Editing a helical minibinder against a DUF5067 protein

The target is a DUF5067 domain-containing protein from Bacillota: MKKKNIIKTLGIILALTFALTACDDVETVSDTAQEVSDYAEYEKWSLQLKDSFIDEENNSLHINATYTNNSEEPTYAASCFAVRAFQNDKELTESVYLNGEDNLATEVRNGQSVDVIYSFELTDRSEAEVLVGEPTAEQATIGKKVYNLEN

The starting binder has 73 residues: LEYYKKLVPDIRLEMSLTKYRIKQLEREVREGGGVHLREKIAEIIMLEEIYATLSTELDIALQIVAELEAAMQ

Predicted complex (target, then binder):
């Protein structure tokens, strides 16, 4: 199975290529530390993380969120944010909400919002950490919410 | 730089659509009692190849953006 290779590729390749270009970049990155909340903004888009629910039949975690497009062009939540989830410091495999519309690929016009659902396969019932990253720099966390997954 | 940054949203959208179709078909295979089973499995295989290609293109685009941004500081 190749899913863990994809995770290694994203993390390892970015780190290696960054090291080839300059030794000064590390200090610059550390100077921009930001507090993050459950509300993320990037350019003229935003994503508000909300509550979650568990689909026991599919062992899936579904995260409700509201995506807002304040840009002049129609856009999609799936295009504008890199949303990842972790349990026990291990990235969860992305899944899909199939019992309704997840709206991740629903076109959102200027000034409009849509309720979306991000979905992940659970490994257990430990707390889940959901991170919102910039679309072109996934490791740049701009939003976060921790979910307690009590039975 | 801007070329690759604009390409990333398009790749992400296509990956999202492809994953949705894969998962939808997998559920139909699991629950559908064999109806059109061969066609659905063939489509899943094709879509998984498309998804893998998109994932590779995304990784490359993200890498290029990171390298160009580092070079421009």
């Amino acid at each position: 199975m190749k899913k863990k290779n994809i995770i290694k590729t994203l993390g390892i390749i970015l780190a290696l290529t960054f090291a080839l270009t300059a030794c000064d970049d590390v200090e610059t990155v550390s100077d921009t530390a930001q507090e993050v909340s459950d509300y993320a903004e990037y350019e003229k888009w935003s994503l508000q993380l909300k509550d979650s629910f568990i689909d026991e039949e599919n062992n899936s975690l579904h995260i409700n969120a509201t995506y807002t497009n304040n840009s002049e062009e129609p856009t999609y939540a799936a295009s504008c944010f890199a949303v990842r989830a972790f349990q026990n410091d291990k990235e969860l495999t992305e899944s899909v909400y199939l019992n309704g519309e997840d709206n991740l690929a629903t076109e959102v016009r200027n000034g409009q919002s849509v309720d979306v659902i991000y979905s992940f396969e659970l490994t257990d019932r430990s707390e889940a950490e959901v991170l919102v990253g910039e679309p072109t720099a996934e490791q740049a966390t701009i939003g976060k919410k921790v979910y307690n997954l009590e039975n | 730089l801007e070329y690759y940054k604009k390409l990333v949203p398009d790749i992400r959208l296509e990956m999202s659509l492809t994953k949705y179709r894969i998962k939808q078909l997998e559920r139909e295979v699991r629950e559908g009692g064999g109806v059109h089973l061969r066609e659905k499995i063939a489509e899943i295989i094709m879509l998984e190849e498309i998804y893998a290609t998109l994932s590779t293109e995304l990784d490359i685009a993200l890498q290029i953006v990171a390298e160009l941004e580092a070079a421009m500081q």

All structures and binding effects here are computational predictions, with no experimental measurements behind them.

The site consists mostly of loops. The binder's first helix runs from target P135, T136 and E138, past target S79, Y76 and A105, to target V96, L98 and N99. Its second helix sets L62 against target T136 and E138. Each candidate edits the working design, the best binder so far.

1. Is P9V/K23R harmful or helpful to the complex? Result: Harmful, by prediction. Binder position 9 loses its backbone hydrogen bond to target S79 and most of its packing there. Farther along the first helix, R23 trades the lysine's salt bridge to target E121 for one to D102, adding contacts with target L98 and the V96 backbone. The binder shifts, and the gains apparently fail to cover the losses. We keep the starting design.

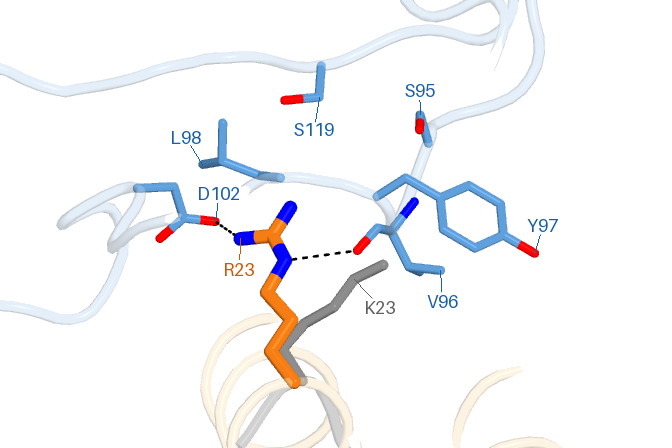
K23R near target V96, L98 and D102, with the old binder laid onto the new pose, the old side chain gray, the new one orange and target residues blue. Here and below, any dashes link polar atoms that lie close in one sampled model; the text counts only contacts that most of the models share.

2. Would S16F/E67K disrupt binding? Result: No, it enhances predicted binding. The small serine only grazes target A78 and L104, whereas phenylalanine rests against both, plus D102 and A105. Binder L17 leaves target A105, and K67 on the second helix just brushes target D24. Covering a largely nonpolar patch is the likelier explanation, though the edits come together. Both enter the working design.

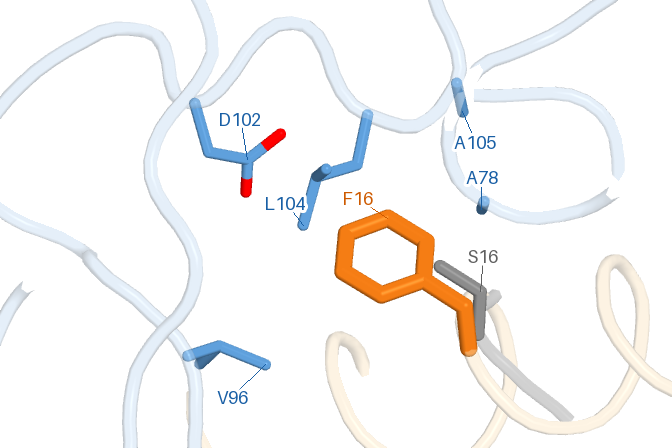
S16F near target A78, D102, L104 and A105, with the old binder laid onto the new pose.

3. How would L13A/I64V/K67E change the interaction? Result: It is predicted to weaken it greatly. Beforehand, binder L13 sits against target Y76 and A105, while I64 and K67 make little or no contact. The candidate cannot be placed reliably, so we have no new contacts to inspect. Lost leucine packing is a reasonable suspicion, and we keep none of the edits.

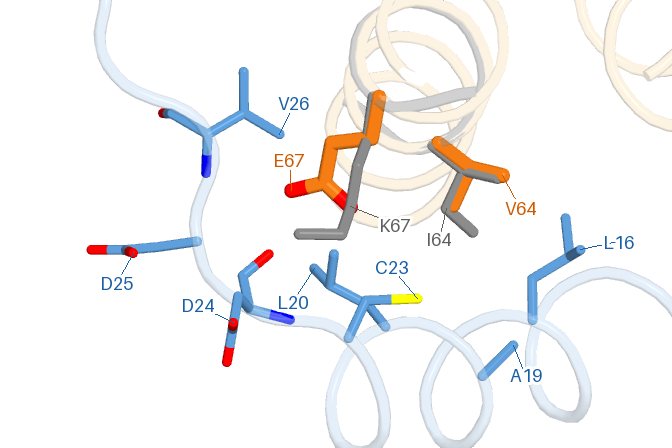
K67E and I64V near target L20, C23 and D24, with the candidate laid onto the earlier pose.

4. Relative to the working design, is T53F/L54V a tighter or a looser binder? Result: Neither; predicted affinity is about the same. These second-helix positions have no lasting contact with the target before or after, so the added aromatic ring seems to find no partner. The working design stands.

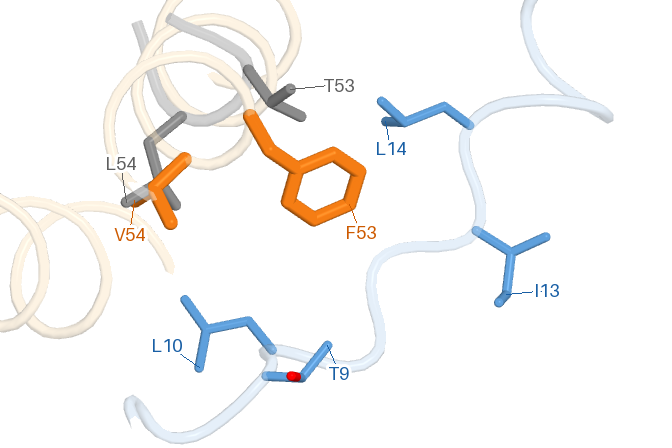
T53F and L54V with target T9, L10, I13 and L14.

5. Is L7F/Q63M harmful or helpful to the complex? Result: Neither; it is computed to be roughly neutral. Binder position 7 gives up its contact with target I12, while methionine lies against target L20 as glutamine does. This suggests that touching target I12, in the hydrophobic N-terminal stretch, is worth little. We leave both edits behind.

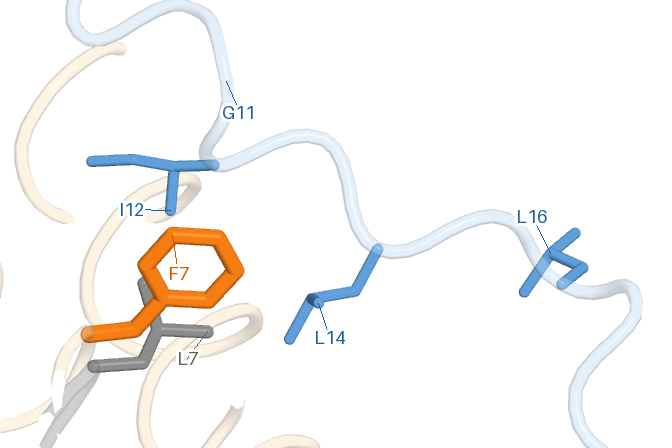
L7F with target G11, I12, L14 and L16.

6. Would L13A/L54V/K67Y disrupt binding? Result: Yes, predicted binding is severely disrupted. Alanine still meets target Y76 but, unlike leucine, falls short of A105. Binder P9 also loses its hydrogen bond to target S79, R12 its packing with target P135, and F16 its contact with target D102. The other two new side chains find no steady partner. Both candidates carrying L13A fare badly, suggesting that leucine's bulk helps seat the helix. Nothing carries forward.

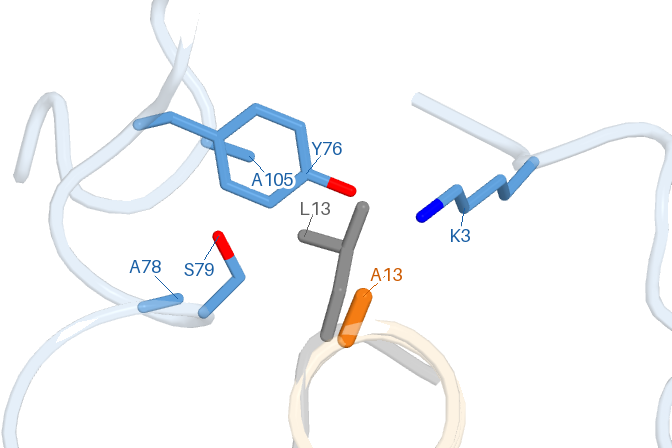
L13A near target Y76, A78, S79 and A105.

7. How would R12S/I50V change the interaction? Result: In the model, it would weaken it sharply. Binder R12 lies against target S79, A82, P135 and E138, hydrogen-bonds to the P135 backbone and forms a salt bridge with E138. Serine retains only the S79 contact. Binder K5 and V8 also release target T136, and P9 loses its hydrogen bond. Since position 50 makes no steady contact, losing arginine's reach and charge is the probable cause. We discard the pair.

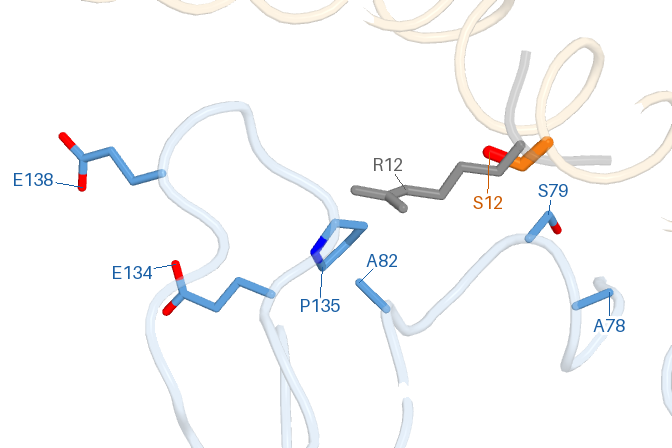
R12S near target S79, A82, P135 and E138.

8. Is F16Y/R27I/E57Q a tighter or a looser binder than the working design? Result: Looser, by prediction. Tyrosine preserves the ring's packing and adds a hydrogen bond to target D102. Isoleucine still meets target L98, but its hydrocarbon side chain cannot replace arginine's hydrogen bonds to target N99 and the L98 backbone. Binder position 57 loses only a glancing contact. The missing bonds at position 27 may explain the decline, and the working design stays.

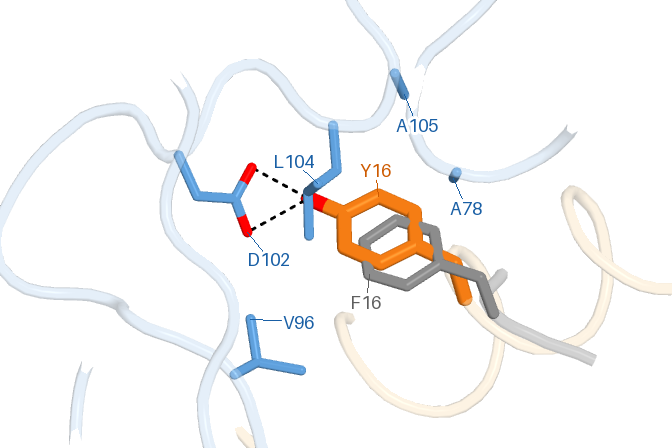
F16Y near target A78, D102, L104 and A105.

9. Is R12V/Y20M harmful or helpful to the complex? Result: Very harmful, as computed. Valine touches target S79 and P135 but offers neither arginine's hydrogen bond nor its salt bridge. Methionine scarcely reaches target V96, where tyrosine covers both V96 and L98. The binder shifts and its K5 and V8 leave target T136, although K19 gains a salt bridge with target E94. Losing R12 again looks costly, but Y20M may share the blame. We keep neither.

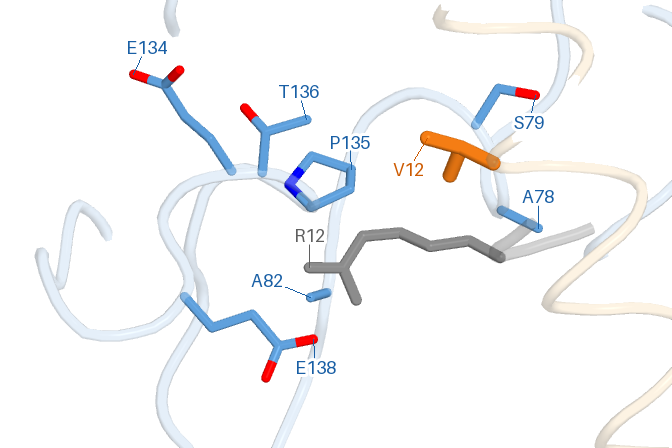
R12V near target S79, P135, T136 and E138.

10. Would V8I/K19L disrupt binding? Result: No, predicted binding improves. Isoleucine maintains valine's contact with target T136. Binder K19 only skims target T93, E94 and V96, whereas leucine settles against E94, S95 and V96. A branched nonpolar side chain may fit this loop better than a flexible charged one, even beside a glutamate, though we cannot separate the two edits. Both join the working design.

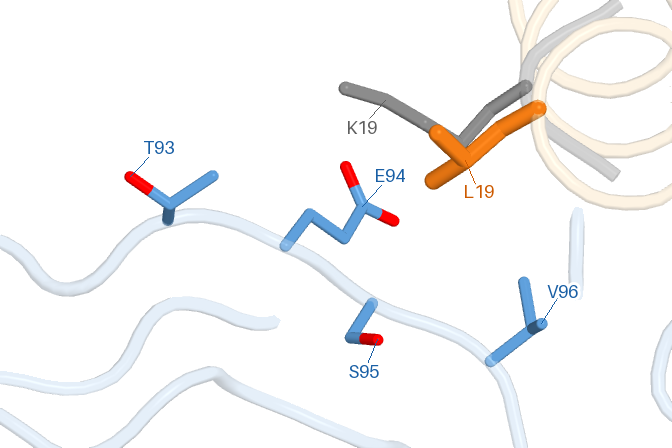
K19L near target T93, E94, S95 and V96.

11. How would F16Y/K67E change the interaction? Result: It likely wouldn't change predicted binding. The pose shifts, tyrosine again adds a hydrogen bond to target D102, and binder position 67 loses contact with target C23. The new bond may merely repay the cost of taking polar groups out of water. Tyrosine's apparent tolerance also strengthens our suspicion of R27I in candidate 8. We retain F16 and K67.

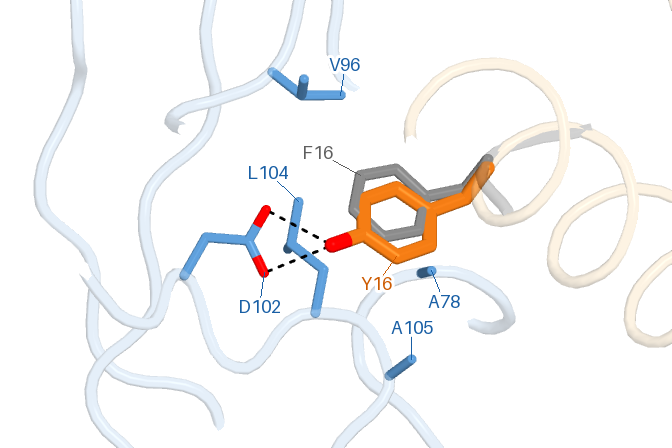
F16Y near target A78, D102 and L104, with the old binder laid onto the new pose.

12. Relative to the working design, is Y3R/A71W tighter or looser? Result: Neither; modelled affinity roughly matches. Arginine drops tyrosine's contact with target A15, and position 71, at the binder's other end, has no steady partner either way. The pose shifts and binder P9 loses its packing with target S79. The contacts do not explain why these losses cost so little. Neither edit is adopted.

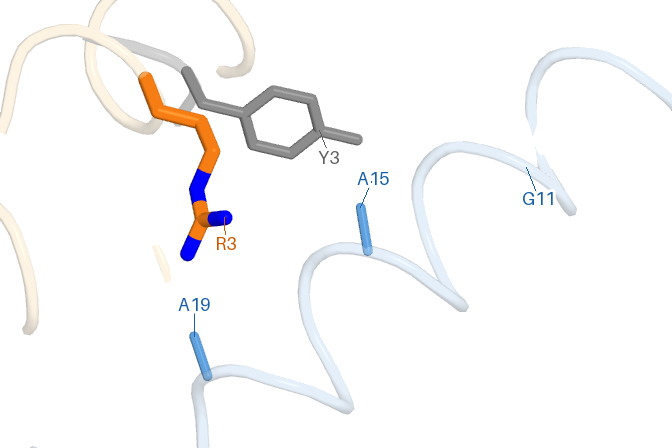
Y3R with target G11, A15 and A19.

13. Is P9R/L62I/E69K harmful or helpful to the complex? Result: Helpful, by prediction. Arginine preserves proline's packing and backbone hydrogen bond with target S79 and also reaches target W45. On the second helix, I62 keeps target T136 but leaves E138, K69 brushes target Y42 and T136, and V65 now meets T136. Binder K5 gains a salt bridge with target E43, while R12 loses some packing. A long side chain against tryptophan and more positive charge near acidic loops could both contribute. All three edits enter the working design.

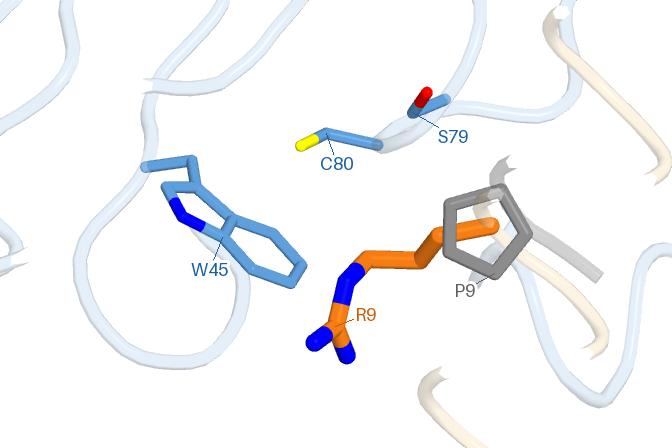
P9R near target W45, S79 and C80.

14. Would Y20K/T53V disrupt binding? Result: No, predicted binding looks undisturbed. Lysine keeps tyrosine's contact with target V96, loses L98 and forms a salt bridge with target D102. Binder F16 and L17 pick up target V96 and A105, respectively, while position 53 remains unengaged. The gains plausibly balance the lost aromatic packing, and the working design is unchanged.

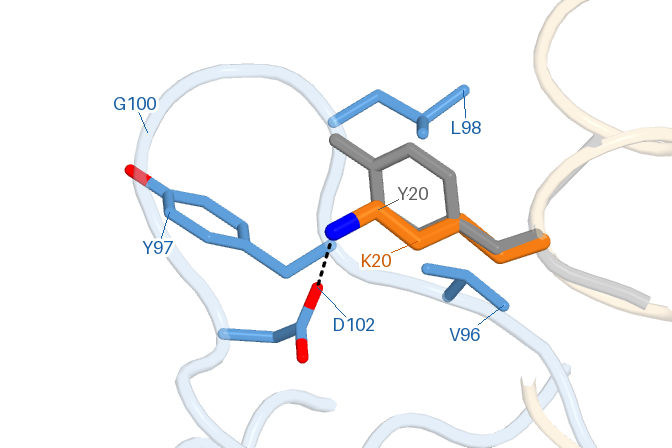
Y20K near target V96, L98 and D102.

15. How would I8E/T53E change the interaction? Result: It is expected to weaken it. Isoleucine rests against target T136, but glutamate only grazes P135, and position 53 still has no steady partner. As the binder shifts, its R12 loses the salt bridge with target E138, and I62 and V65 leave target T136, with I62 moving to A137. Negative charge probably suits this already acidic loop poorly. We set both edits aside.

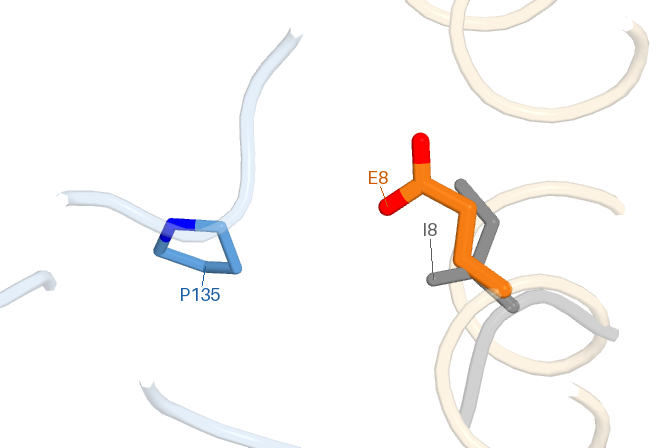
I8E near target P135, with the old binder laid onto the new pose.

16. Is E57S/K67I a tighter or a looser binder than the working design? Result: Neither; computed affinity is about the same. Neither second-helix position holds a steady target contact before or after, which probably explains why removing their charges matters little. The working design stands.

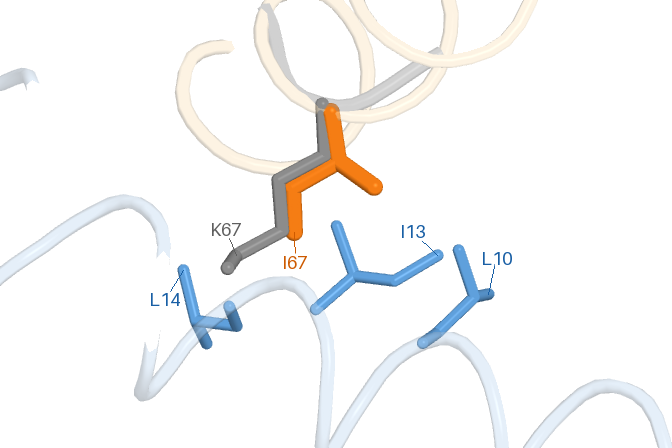
K67I with target L10, I13 and L14, the old binder laid onto the new pose.

The best design overall is candidate 13, which carries V8I/P9R/S16F/K19L/L62I/E67K/E69K. It is predicted to bind far better than the start, with a confidently modelled interface.

Its sequence is: LEYYKKLIRDIRLEMFLTLYRIKQLEREVREGGGVHLREKIAEIIMLEEIYATLSTELDIAIQIVAKLKAAMQ

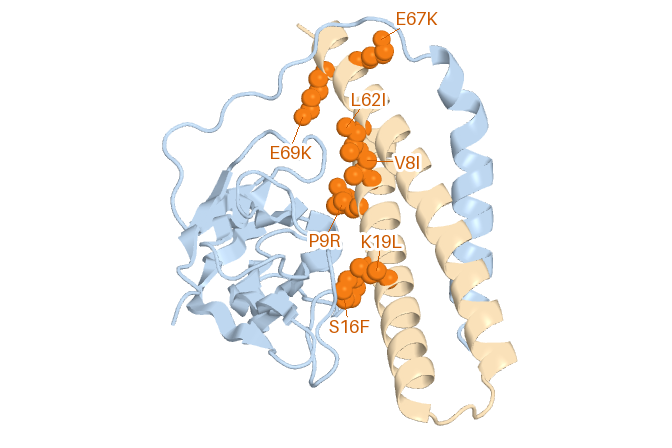
The whole final complex, with the target pale blue, the binder pale orange and side chains that differ from the start as orange spheres.

So what does this target want? The predictions favor an interface carried by the binder's first helix, with arginine at 12 to engage target P135 and E138, leucine at 13 against target Y76 and A105, and an aromatic ring at 16 over target A78 and L104. They favor nonpolar side chains at binder 8 and 19, facing target T136 and the E94 to V96 loop, and arginines at 9 and 27, reaching target W45 and N99. Binder K5 and K23 pair with target E43 and E121, position 20 accepts tyrosine or lysine, and I62 and V65 add second-helix packing at target T136.

Because the edits come in groups, these preferences are inferences. The predictions argue against shortening binder residues 12 or 13, putting an acid at 8, or removing the hydrogen-bond donors at 27, and they show little reward for extra bulk away from the site.